# Reading a nanobody interface on a DapH/DapD/GlmU-related protein

A proline, the first of two in a row, marked the loop-rich site this nanobody addressed on a DapH/DapD/GlmU-related protein from Micrococcaceae. All structures and binding effects described here came from computer models and are not experimental findings.

Target sequence: MYEKPIVIGSRAWLGTRVIVLPGAVLGNDVIVGSGSVVTKSLPPEGIYAGSPARLIRQRISLDSPVAER

Starting nanobody: QVQLQESGGGLVQAGGSLKLSCTASGLPSNFLSMGWFRQIARKKREFVASIWWDVGYTNYLDSVKGRFIISRDDAKNTLYLQMNSLKPEDTAVYYCAASLSAGLLRSESEVAYWGQGTQVTVSS

In silico complex, binder last:
Amino acid sequence: MYEKPIVIGSRAWLGTRVIVLPGAVLGNDVIVGSGSVVTKSLPPEGIYAGSPARLIRQRISLDSPVAER
Amino acid sequence: QVQLQESGGGLVQAGGSLKLSCTASGLPSNFLSMGWFRQIARKKREFVASIWWDVGYTNYLDSVKGRFIISRDDAKNTLYLQMNSLKPEDTAVYYCAASLSAGLLRSESEVAYWGQGTQVTVSS
């Protein structure tokens, strides 16, 4: 059986008792709500929650909104 | 050895369409995203579109939203860019790019591998 690594990006915030399945990549700057189950990779800069974890909303920049995406 | 090979460029009238392809070989298994950048003459290379490969999450330059569609075919290791409603200001060399970064692919600093580029010329 081939192992699938988990990758957690920079500045990720995971609440308590988050479960991350093998092979998931959590993008930079994600927030994952407590008790969530991450079954798929999470694109960066989002707030995710649930079982399975889903995008709740994009993170809001307080300093300077990104002008380009 | 990593190779990204673009195709599909050419000359097209304004309002027309082109579909670019980029076939990848040798990408490391930990790559996360691919995308398109373009270099307009005498300007720095700018981001156009990107896609997180495994989940299909896309991101676009605002000026191309609604006109350009990035997609991929995992079985063929091929990235696409469908360019519709082309304008003369879309004239540029388009580059395929691949990234190992867990961030959104939006700047050249995120790019690990580049293609050679394909010319797109949109006449008025």

Numbering runs sequentially along each chain, rather than by an antibody scheme. At the start, the binder's CDR2 loop covered the target's Pro43 and Pro44, CDR1 touched Val25, and CDR3 reached from Gly27 to Glu45. Each design added one mutation to the parent sequence, meaning the best binder up to that point.

## CDR3 and the target's Glu45

Against the parent sequence, R106F was predicted to leave a poorer binder. Arg106 in CDR3 had formed a salt bridge with the target's Glu45. Phenylalanine cannot pair with a carboxylate that way, which may explain the loss, though the variant could not be placed reliably on the target.

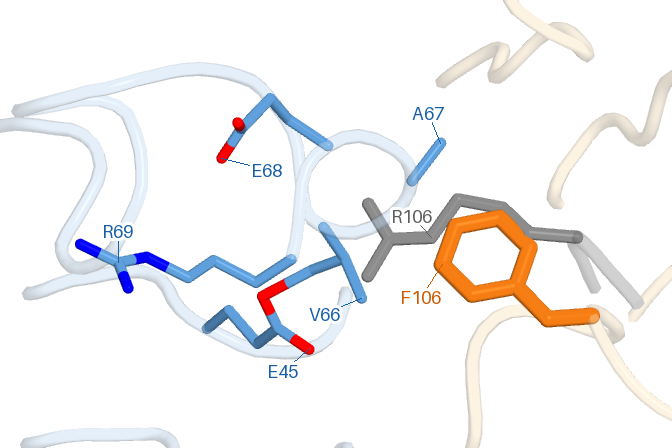
R106F, with the old side chain gray, the new one orange, and target residues, including Glu45, blue. Only one of the repeated predictions is pictured each time, with dashes for its possible hydrogen bonds; some don't hold up in repeat predictions, and the text doesn't count them.

By prediction, L104I made binding no different. Leucine and isoleucine at this CDR3 position both lay against the target's Pro44 and Glu45, so moving the side-chain branch seemed to matter little.

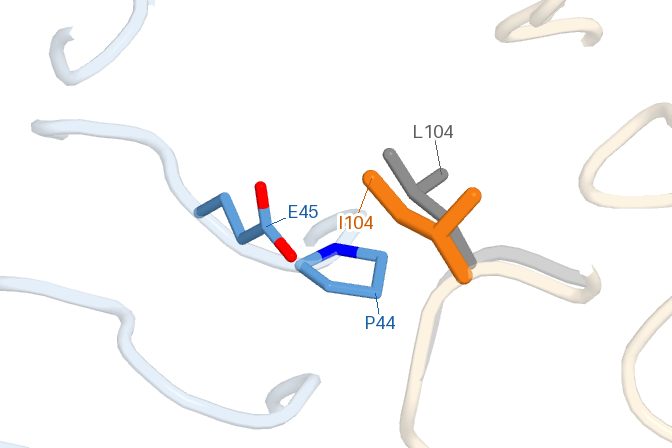
L104I beside the target's Pro44 and Glu45.

Of the parent sequence and the L104R variant, the better predicted binder was the variant. Arginine kept leucine's packing and added a salt bridge to the target's Glu45, while the binder's Tyr57 gained contact with Pro44. Either change could have helped in this setting. L104R was carried forward.

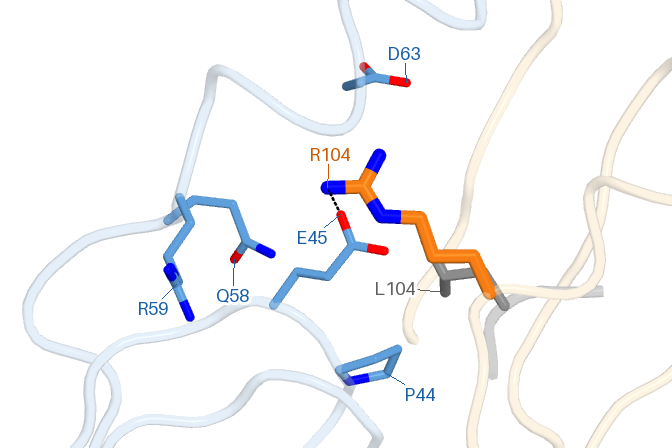
L104R with the target's Pro44, Glu45 and Gln58.

## CDR1 and CDR2 along the target's loops

The next mutation was Y57I, and the modelled hold on the target became far looser. Tyr57 in CDR2 had covered the target's Pro43 and Pro44 and hydrogen-bonded to Gln58. The variant had no trustworthy pose, but a branched aliphatic group is plausibly a poor substitute for a flat ring against prolines.

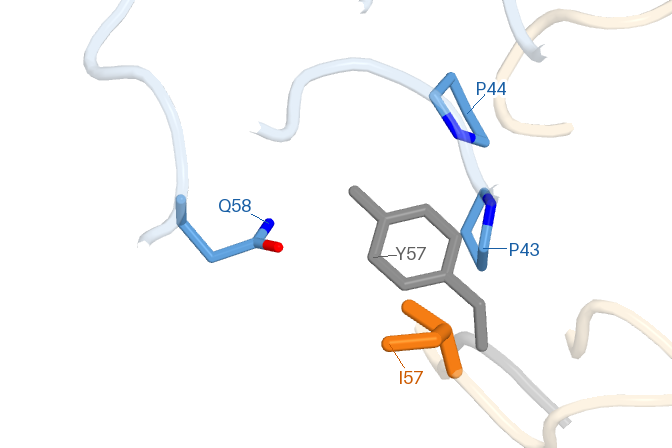
Y57I with the target's Pro43, Pro44 and Gln58.

As for S29Q, the binder was expected to bind about as well as before. The pose shifted, but neither serine nor glutamine at this CDR1 position made lasting contact with the target.

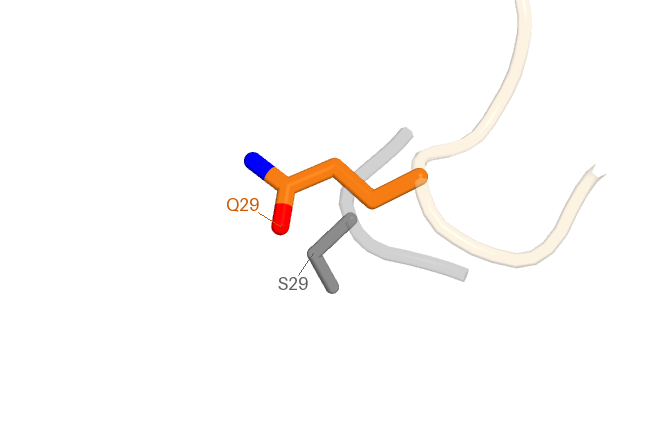
S29Q, with no target residue near enough to draw.

With L32M, the binder appeared in the model to bind less tightly. Leu32 in CDR1 had rested on the target's Val25, whereas the variant's placement was uncertain. Methionine is also hydrophobic, so its greater length and flexibility may have been the difficulty.

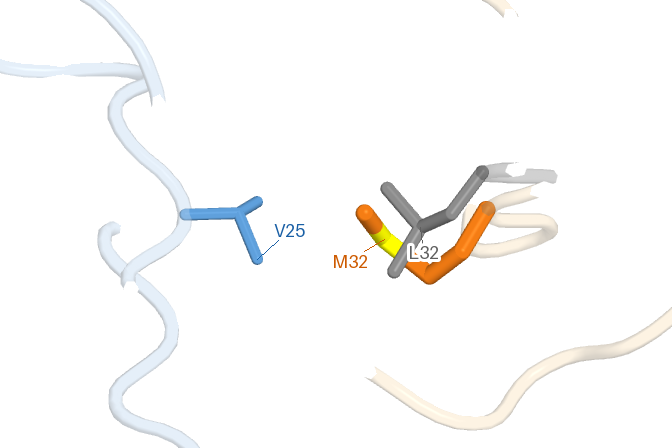
L32M beside the target's Val25.

W52L was predicted to leave a far poorer binder than the parent sequence. Trp52 in CDR2 had spanned the target's Val25, Gly27, Pro43 and Pro44. No reliable pose emerged with leucine, which was probably too small to bridge these separate stretches of chain.

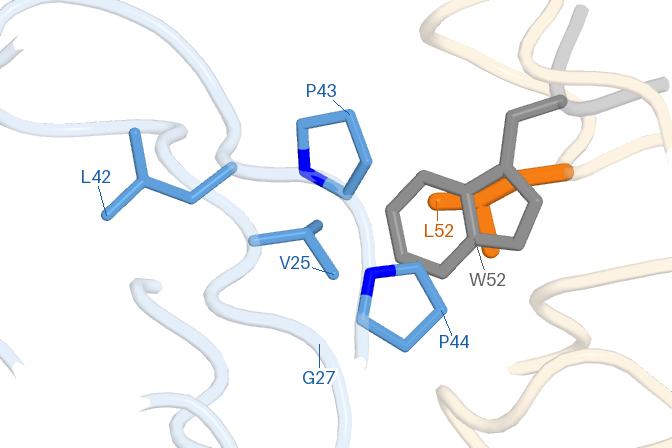
W52L with the target's Val25, Gly27, Pro43 and Pro44.

## CDR3 from the target's Gly27 to Glu45

In the prediction, A102I weakened binding. The binder's Ala102 had sat against the target's Gly27 and shared a backbone-to-backbone hydrogen bond with Asn28. Backbones that close leave little room, so isoleucine may have crowded the site, although its pose was too uncertain to show this.

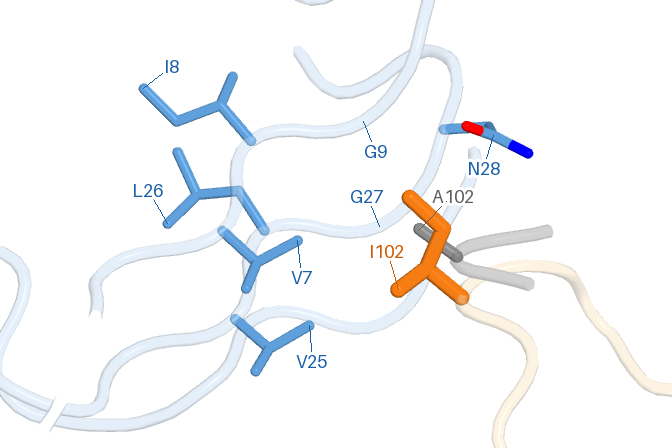
A102I near the target's Gly27 and Asn28.

Between the parent sequence and the R104K variant, the model favored neither. Lysine, also long and positively charged, reproduced arginine's packing on the target's Pro44 and Glu45 and its salt bridge to Glu45.

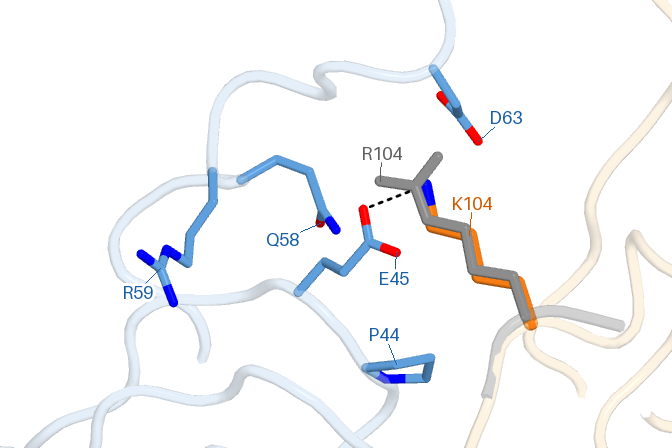
R104K with the target's Pro44 and Glu45.

## CDR2 over the target's prolines

The mutation V55S loosened the predicted hold. Val55 in CDR2 had packed against the target's Pro43, which serine only grazed. A small polar group presumably buried less of the proline's nonpolar ring.

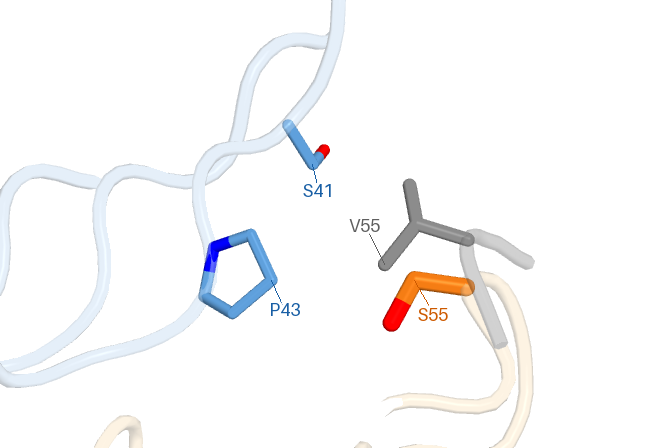
V55S beside the target's Ser41 and Pro43.

With Y57F, the binder ended up with about the same predicted affinity. Phenylalanine still covered the target's Pro43 and Pro44 but lacked the hydrogen bond to Gln58. This suggested that tyrosine's ring mattered more than its hydroxyl.

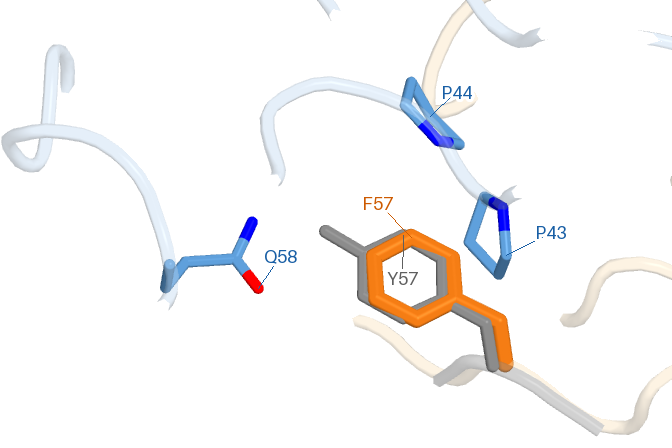
Y57F with the target's Pro43, Pro44 and Gln58.

Carrying Y57S, the modelled binder appeared to bind less tightly. Serine kept contact with the target's Pro43 but lost Pro44 and Gln58, again pointing to the ring. The contacts did not explain why isoleucine had fared worse still.

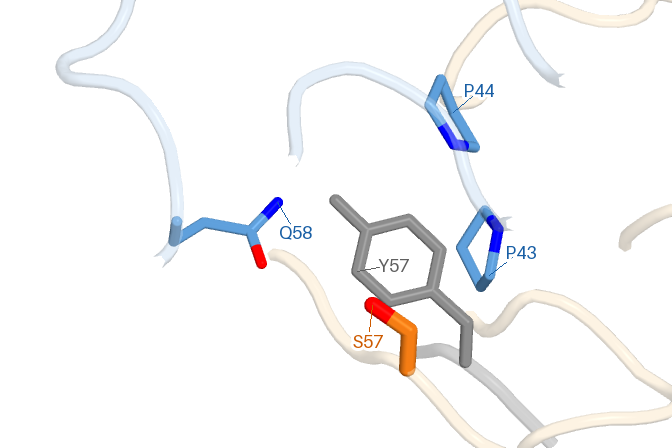
Y57S with the target's Pro43, Pro44 and Gln58.

## Around the target's Val25, Asn28 and Ser41

Against the parent sequence, L32V was predicted to give a better binder. Like leucine, valine packed on the target's Val25. Elsewhere, the binder's Trp52 gained contact with Ser41 and Leu42, and Asp54 made a hydrogen bond to Ser41 that the parent sequence had lacked, while Arg104 stopped packing on Glu45. A shorter side chain may have let CDR2 settle closer, consistent with the longer methionine's poorer showing. L32V was kept.

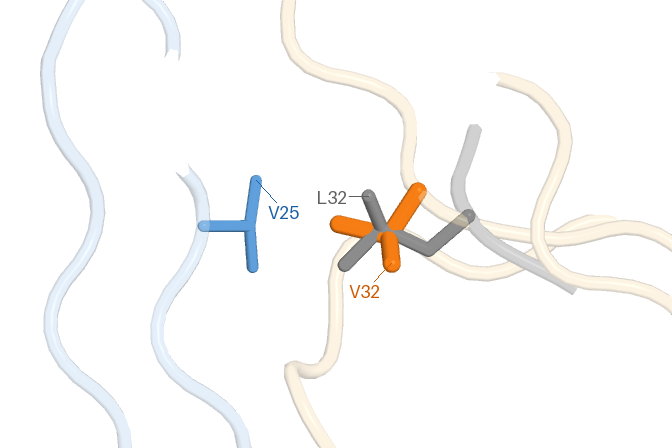
L32V beside the target's Val25.

S101V made no difference to computed binding. Ser101 in CDR3 had only brushed the target's Asn28, and valine made no consistent contact, so little was apparently at stake.

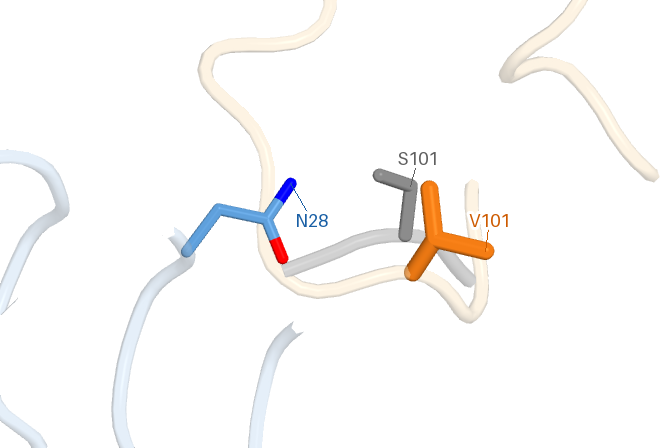
S101V near the target's Asn28.

Of the parent sequence and the V55I variant, the variant was the better predicted binder. The binder's Val55 now rested on the target's Ser41, and isoleucine reached both Ser41 and Pro43. The binder's Asn30 also gained contact with Pro5. Together with the serine result, this suggested that nonpolar reach toward Pro43 was useful. V55I joined the parent sequence.

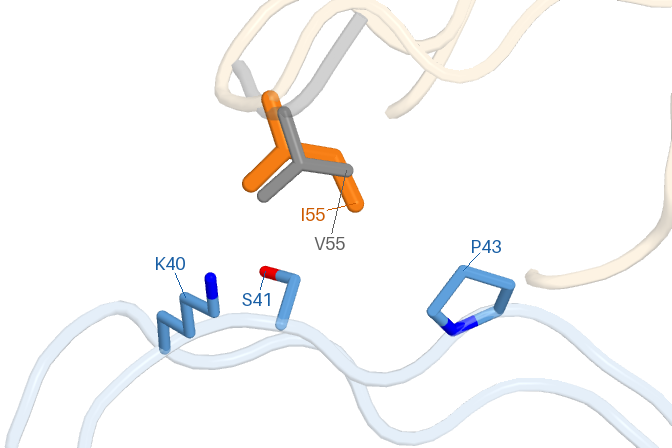
V55I with the target's Lys40, Ser41 and Pro43.

## The flanks of the site

After R104S, the modelled hold was neither tighter nor looser. Serine gave up the salt bridge to the target's Glu45 and scarcely reached Pro44, and the binder's Asn30 lost Pro5. The contacts did not explain this tolerance. The salt bridge was apparently dispensable in this parent sequence, which cautioned against crediting it alone for the earlier gain.

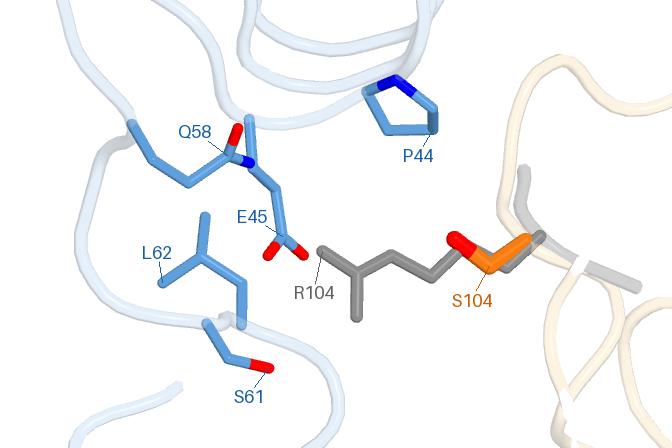
R104S with the target's Pro44 and Glu45.

As for T58S, predicted binding stayed much as before. Neither residue at this CDR2 position touched the target consistently. The binder's Arg104 lost its packing on Pro44, at no evident cost.

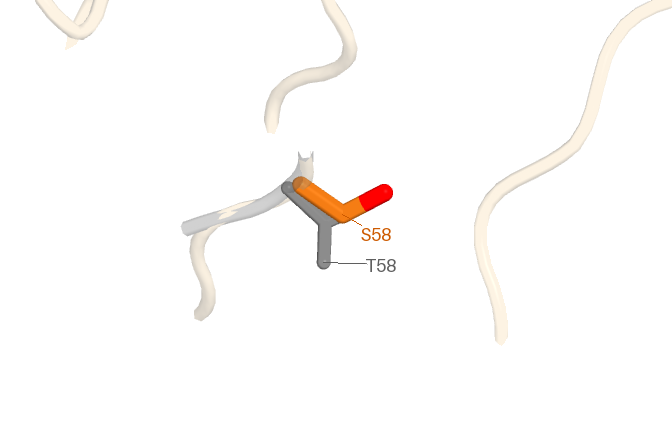
T58S, with no target residue close enough to show.

## The binder's contacts at the target's Gly27

With A102L, the binder appeared in the model to bind far less tightly. Leucine kept alanine's contact with the target's Gly27 and the backbone bond to Asn28, and also reached Gly9, while the binder's Arg104 regained packing on Glu45. However, the binder's Asn30 lost Pro5, Val32 lost Val25, and Trp52 lost Ser41. The added bulk probably wedged the other loops away, in keeping with the isoleucine result.

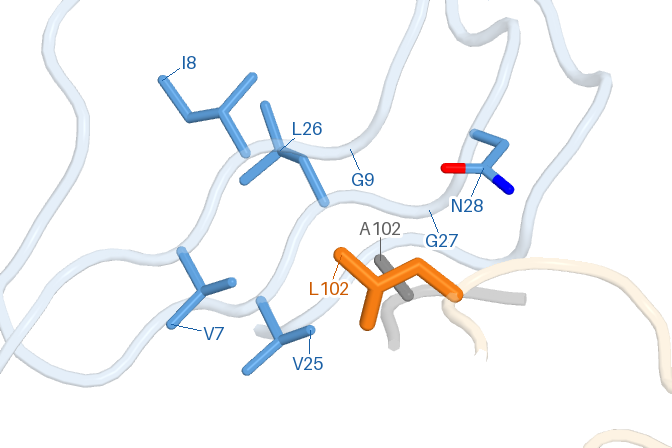
A102L with the target's Gly9, Gly27 and Asn28.

W52S was predicted to leave a far poorer binder than the parent sequence. The binder's Trp52 had by then covered the target's Val25, Gly27 and the stretch from Ser41 to Pro44. Serine, like leucine, yielded no dependable pose, presumably because neither could replace the broad indole ring.

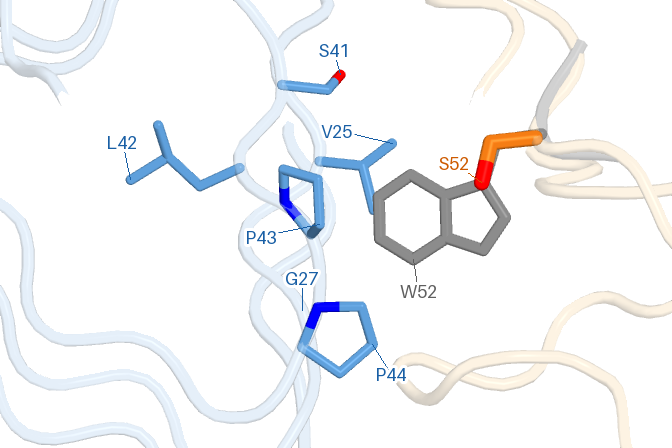
W52S, laid onto the parent sequence's pose, with the target's Val25, Gly27 and Ser41 to Pro44.

## What the target wanted from a binder

The best design combined L32V, V55I and L104R. It was predicted to bind far better than the starting nanobody, and its interface was modelled with confidence.

Final nanobody: QVQLQESGGGLVQAGGSLKLSCTASGLPSNFVSMGWFRQIARKKREFVASIWWDIGYTNYLDSVKGRFIISRDDAKNTLYLQMNSLKPEDTAVYYCAASLSAGRLRSESEVAYWGQGTQVTVSS

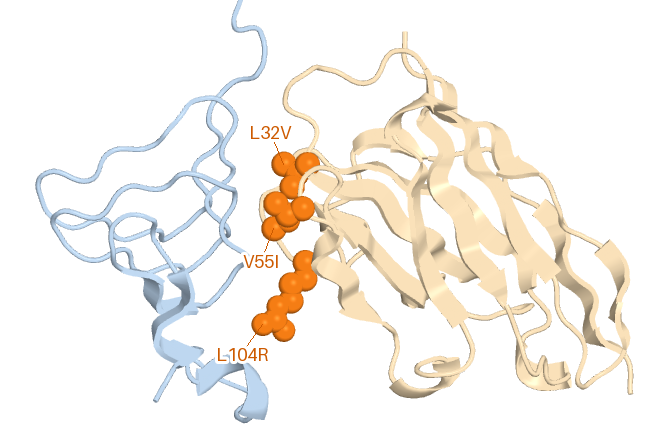
The final complex, with the target pale blue, the binder pale orange, and side chains that differ from the start as orange spheres.

The predictions favored broad, mostly nonpolar coverage of the target's Pro43 and Pro44. On the binder, that meant tryptophan at 52, a tyrosine or phenylalanine ring at 57, and isoleucine at 55. Asp54 supplied a neighboring hydrogen bond to the target's Ser41, though it was never varied.

Compact side chains were favored elsewhere: valine at binder position 32 against the target's Val25, and alanine at 102, where the backbones met near the target's Gly27 and Asn28. Near the target's Glu45, arginine at binder position 104 beat leucine, but lysine and later serine matched it, so positive charge there was not shown to be necessary. Binder positions 29, 58 and 101 tolerated the mutations tried.

The predictions argued against shrinking the binder's Trp52, removing the ring at 57, placing serine at 55, lengthening 32 to methionine, trading Arg106 for phenylalanine, or adding bulk at 102.